The target is a DUF86 domain-containing protein from Bacteroidota, possibly a single domain of it: MKGRFGDNARIEHIKECILEIETAMAGQSYEQFLENHVLRIAVVKWLEIIGEAANHISTELKERSTEIEWNKIISLRNIVVHEYFGINYHIIWEAATIFLNDLKIKIERINN

The starting binder is a nanobody, numbered sequentially along its chain: EVQLVESGGGLVQAGGSLRLSCVASGITLKDNMLAWYRQPPGNERDWVATIWFDSTDYADSVKGRFTVSRDNAKNTLYLQMNSLEPEDTATYYCWDNNHRIWGQGTLVTVSS

All structures and binding changes described here are computed predictions, not measurements.

Problem: Does T50F, in the binder's CDR2 loop, help or hurt?

Solution: It is predicted to hurt. The small threonine rests against target I91, whereas the phenylalanine variant cannot be placed reliably on the target. The ring is probably too bulky here. The starting design remains the baseline, the best design so far.

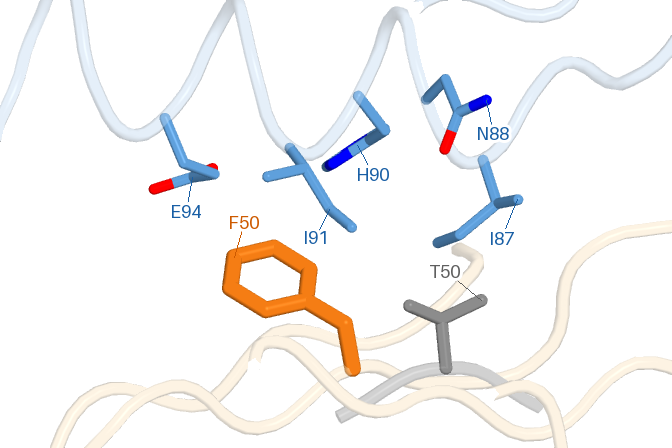
T50F near target I87, N88 and I91, with the old side chain gray, the new one orange and target residues blue. Here and below, any dashes link polar atoms that lie close in one sampled model; the description keeps to bonds found in a majority of the models.

Problem: With R100L in CDR3, does the binder hold the target any differently?

Solution: Not really; predicted binding is about the same. Leucine keeps arginine's contact with target V80 and adds target H82, but binder W52 loses target A95 and binder N97 loses target V80. These changes may cancel out, and the replacement is not kept.

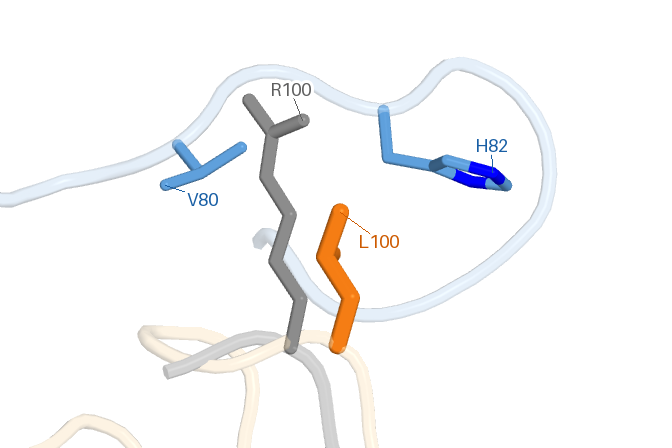
R100L beside target V80 and H82.

Problem: Does N98D, in CDR3, tend to improve or spoil binding?

Solution: It improves predicted binding. Asparagine only grazes target S75 and N78, while aspartate hydrogen-bonds to N78, plausibly because its charged carboxylate is a stronger acceptor. Binder D31 and D57 also gain hydrogen bonds, to target N71 and the target Y89 backbone respectively, although some packing on target F85 and V80 is lost. N98D joins the baseline.

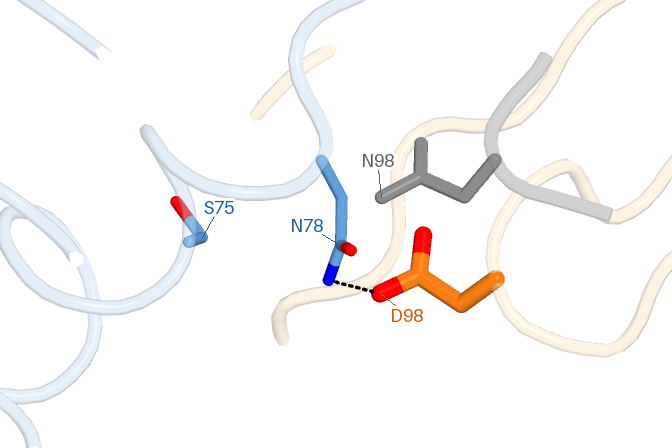
N98D beside target S75 and N78.

Problem: How would binding shift if CDR2 took on F53G?

Solution: It is expected to weaken. The phenylalanine ring lies against target K72, whose long side chain offers a hydrocarbon surface that glycine can hardly reach. Binder D31 also loses its hydrogen bond to target N71 and sits near the similarly charged target E69. Lost packing and a looser loop may both contribute, and F53 stays.

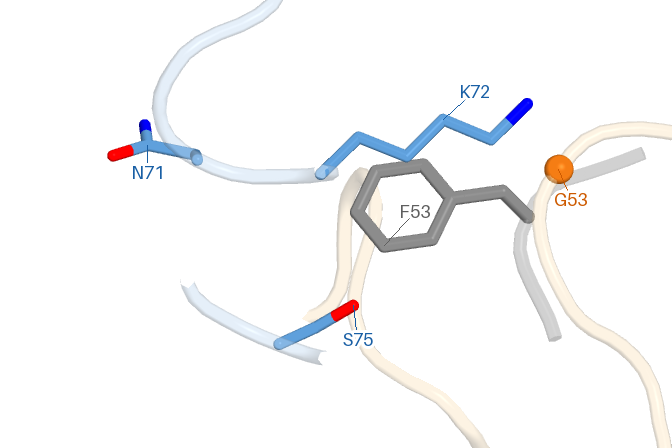
F53G with target N71, K72 and S75.

Problem: Would N97R, in CDR3, be preferred over the baseline?

Solution: No; neither is predicted to bind better. Asparagine's hydrogen bond to the backbone of target N78 gives way to arginine packing against target V80, and binder D31 gains a backbone hydrogen bond with target S75. The trade appears even, and N97 stays.

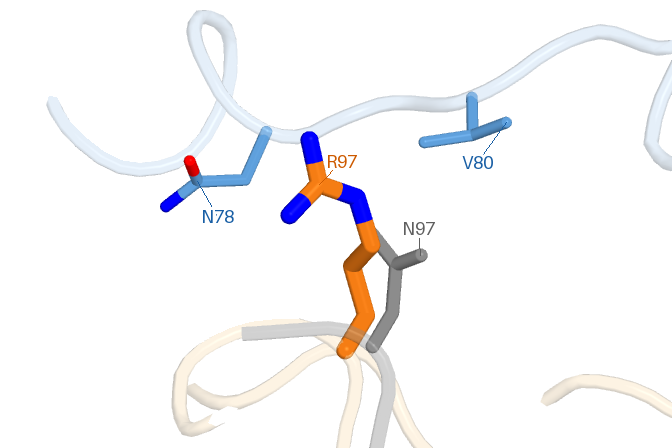
N97R with target N78 and V80.

Problem: Is it correct to say that D57L, in CDR2, outperforms the baseline?

Solution: No; it underperforms in the prediction. Aspartate hydrogen-bonds to the backbone of target N88, Y89 and H90. Leucine lies against target H90, I91 and E94, but its side chain cannot form such bonds, and binder W47 loses target I87. New packing elsewhere apparently cannot replace the polar anchor, so D57 stays.

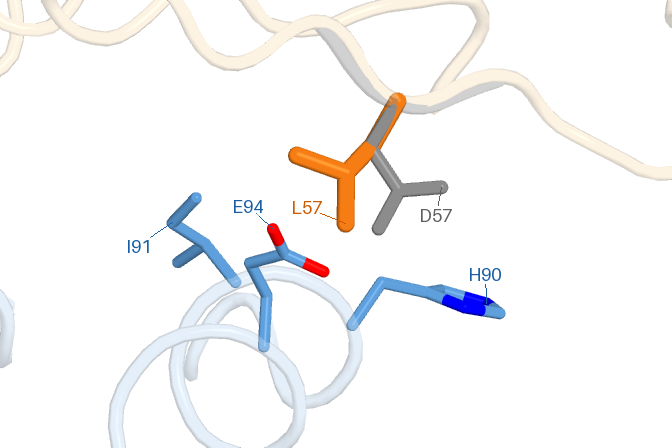
D57L with target H90, I91 and E94, the old binder laid onto the new pose.

Problem: Does R100E, in CDR3, help or hurt?

Solution: It helps predicted binding. Neither the arginine in this baseline nor the new glutamate touches the target consistently, so contacts do not explain the gain. Since neutral leucine makes little difference here, a longer-range effect of negative charge is one possibility. The baseline now carries N98D and R100E.

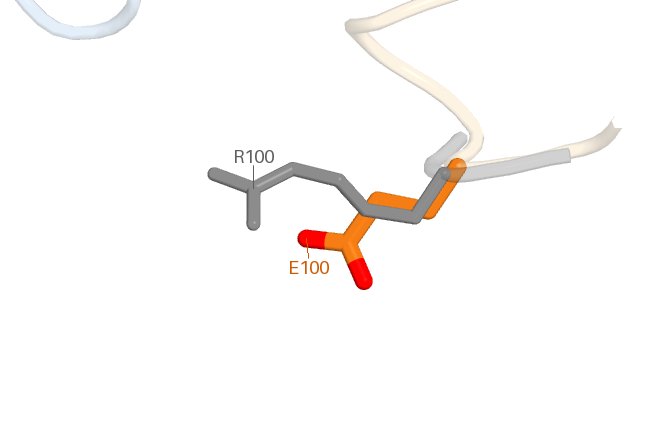
R100E, with no target residue close enough to be drawn.

Problem: If we swap in T50N, in CDR2, does the binder hold on any differently?

Solution: Yes, its modelled hold is far weaker. Threonine hydrogen-bonds to target N88 and nestles against both N88 and I91. Asparagine keeps only the I91 contact, and the binder shifts on the target. Together with T50F, this suggests that the site needs threonine's compact shape and that polarity alone is not enough. T50 stays.

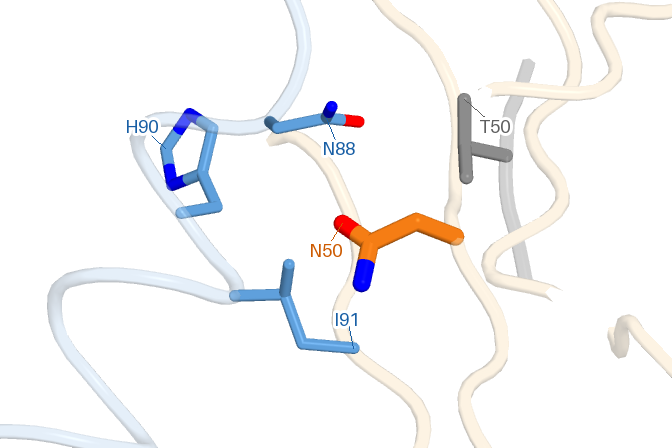
T50N with target N88, H90 and I91.

Problem: Is S55M, in CDR2, likely to improve or spoil binding?

Solution: It is predicted to spoil it. Serine touches target I91 and hydrogen-bonds to target E94, whereas methionine merely rests against E94. Binder W52 also loses target I79 and A95. The longer side chain may crowd this patch, and it is not kept.

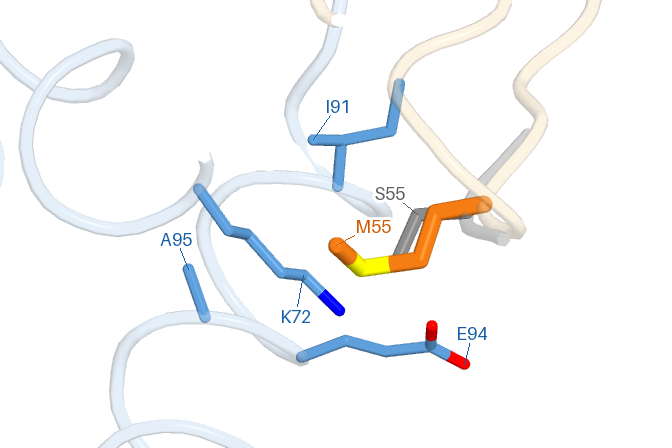
S55M with target K72, I91, E94 and A95.

Problem: How would binding shift with D31E in CDR1?

Solution: Computed binding weakens. Glutamate preserves the hydrogen bond to target N71 and even adds packing there, but binder W52 loses target I79 and binder F53 loses target S75. The extra length may nudge CDR2 out of position. D31 stays.

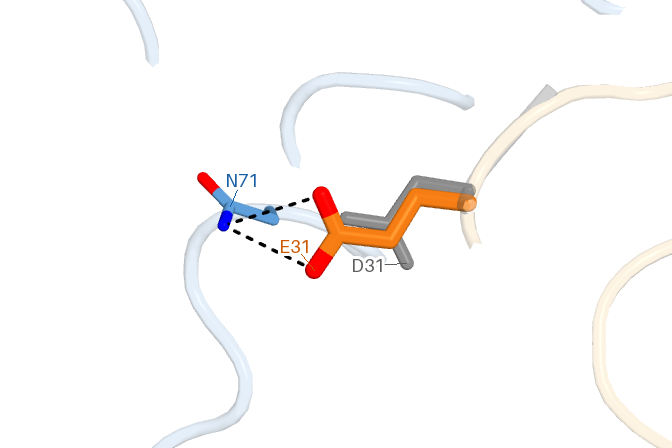
D31E beside target N71.

Problem: Would N97I, in CDR3, be preferred for engaging the target?

Solution: No, the baseline is predicted to bind better. Isoleucine exchanges the hydrogen bond to target N78's backbone for contact with target V81, while binder W52 and F53 lose some packing. Arginine gives up the same bond without penalty, so isoleucine's stiff, branched shape may be the difficulty. N97 stays.

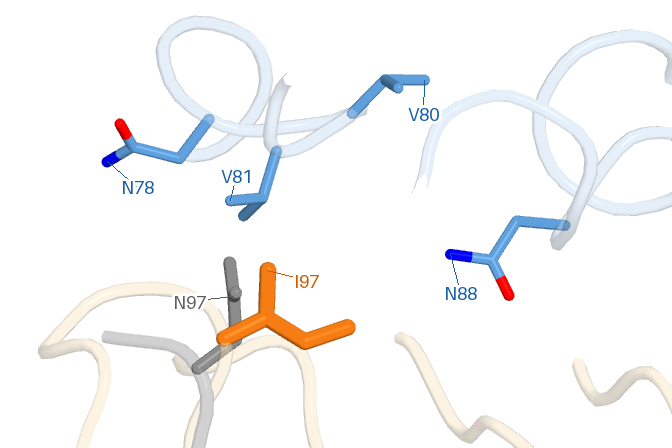
N97I with target N78, V80, V81 and N88.

Problem: Is it fair to say that D31I, in CDR1, outperforms the baseline?

Solution: No; its predicted binding is far worse. Isoleucine touches target S75 but cannot reproduce aspartate's hydrogen bond to target N71. Glutamate keeps that bond and costs less, suggesting that both polarity and short length matter here. The baseline is unchanged.

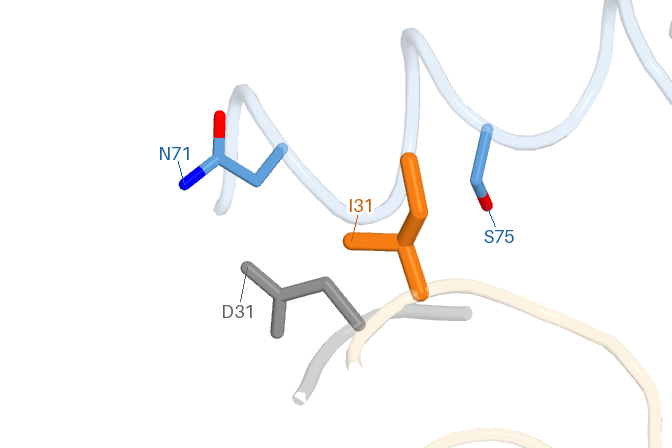
D31I with target N71 and S75.

Problem: Does S55R, in CDR2, help or hurt?

Solution: It hurts predicted binding badly. Arginine might seem a natural partner for target E94, to which serine hydrogen-bonds, but the variant yields no dependable bound arrangement. As with methionine, a long side chain probably does not fit. S55 stays.

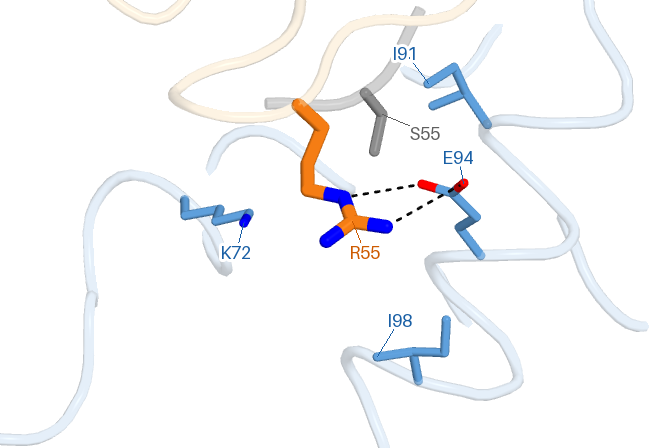
S55R with target K72, I91, E94 and I98.

Problem: With S55V at the same position, does the binder hold on any differently?

Solution: Not really; the modelled hold is much as before. Valine contacts target I91 and E94 without serine's hydrogen bond. Small size therefore seems to matter more here than that bond does. The replacement is not carried forward.

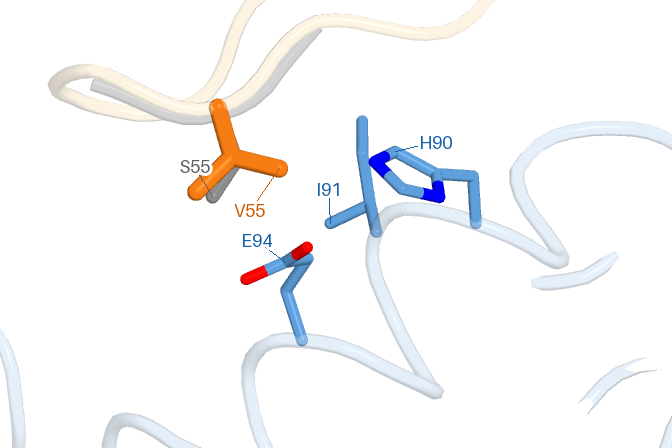
S55V with target H90, I91 and E94.

Problem: Does T56D, in CDR2, tend to improve or spoil binding?

Solution: It seems to do neither in the prediction. Both residues make a backbone hydrogen bond with target H90, which probably depends little on the side chain. Binder W52 loses packing against target S75 and I79 at no evident cost, a caution against blaming those losses alone in other trials. T56 stays.

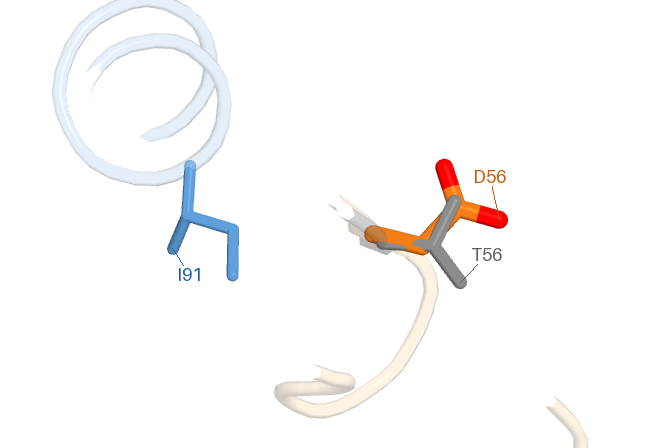
T56D near target I91.

Problem: How would binding shift if CDR2 took on T50K?

Solution: It is expected to weaken greatly. Threonine fits against target N88 and I91, while the lysine variant has no trustworthy placement. Like phenylalanine and asparagine, lysine is larger than threonine, which again points to limited room. It is not kept.

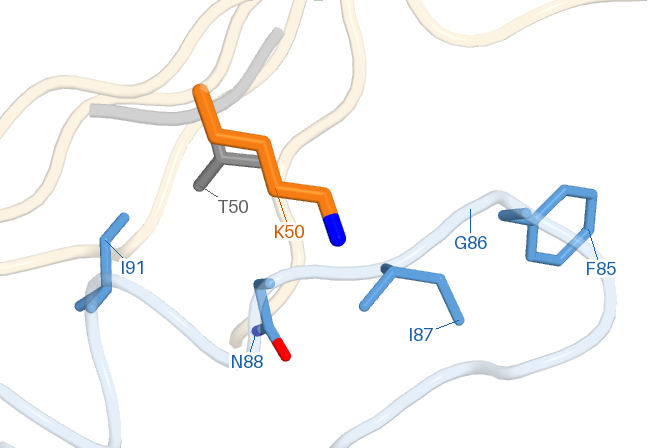
T50K with target F85, G86, I87, N88 and I91.

Problem: Would D57H, in CDR2, be preferred over the baseline?

Solution: No, the baseline is predicted to bind far better. Histidine still touches target H90 and I91 and finds a hydrogen bond to target E94, but it forfeits the bonds to the target backbone from N88 to H90. As with leucine, the likely lesson is that this stretch suits a compact carboxylate. D57 stays.

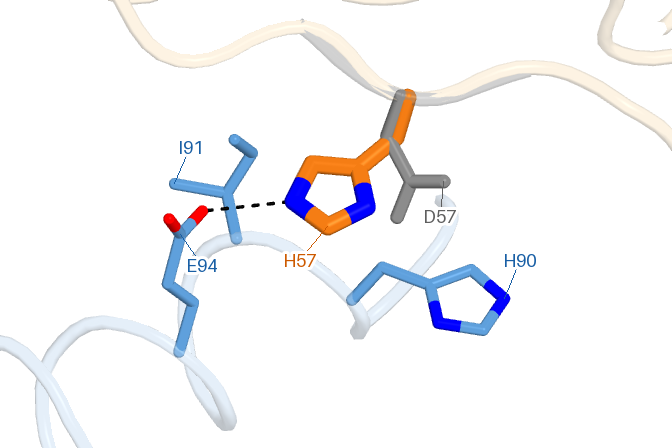
D57H with target H90, I91 and E94, the old binder laid onto the new pose.

Problem: Is it correct to say that W52Y, in CDR2, outperforms the baseline?

Solution: No; it falls far short in predicted binding. Tryptophan spreads across target K72, S75, L76, I79, I91 and A95 and hydrogen-bonds to S75. The tyrosine variant cannot be positioned with confidence, perhaps because a single ring cannot fill this broad, largely hydrophobic site. W52 stays.

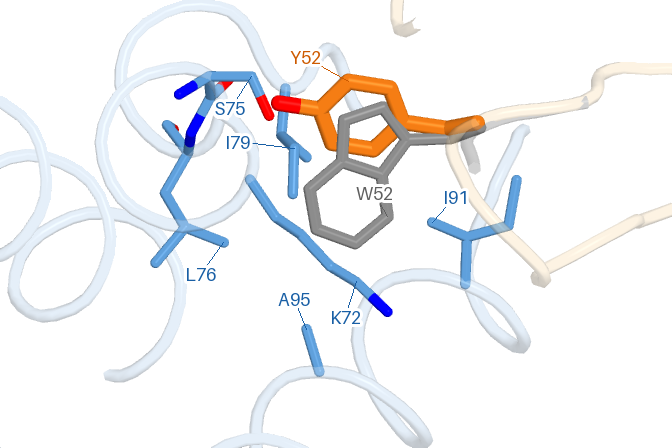
W52Y with target K72, S75, L76, I79, I91 and A95, the variant laid onto the earlier design's pose.

The best design overall carries N98D and R100E. Its predicted binding is far better than the starting design's, with moderate confidence in the modelled interface.

Final sequence: EVQLVESGGGLVQAGGSLRLSCVASGITLKDNMLAWYRQPPGNERDWVATIWFDSTDYADSVKGRFTVSRDNAKNTLYLQMNSLEPEDTATYYCWDNDHEIWGQGTLVTVSS

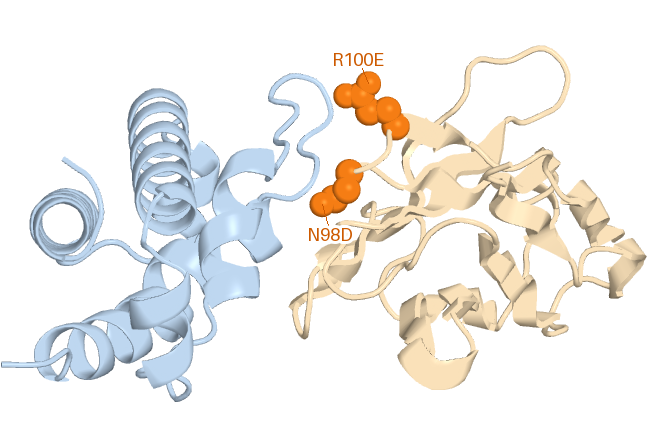
The whole final complex, with the target pale blue, the binder pale orange and side chains that differ from the start as orange spheres.

Against this target, the predictions favor an interface carried by the binder's CDR2. They favor tryptophan at 52 for the surface around target L76 and I91, an aromatic ring at 53 against target K72, threonine at 50 beside target N88, and aspartate at 57 for the target backbone from N88 to H90. Binder position 55 does best with something small, such as serine or valine, while 56 accepts threonine or aspartate.

Outside CDR2, they favor aspartate at binder position 31 for target N71, asparagine or arginine at 97, and the acidic D98 and E100, although neither of those two is a steady contact in the final model. They disfavor larger side chains at binder position 50, long ones at 55, shrinking the aromatics at 52 and 53, isoleucine at 97, and giving up the aspartates at 31 and 57, even in exchange for new contacts.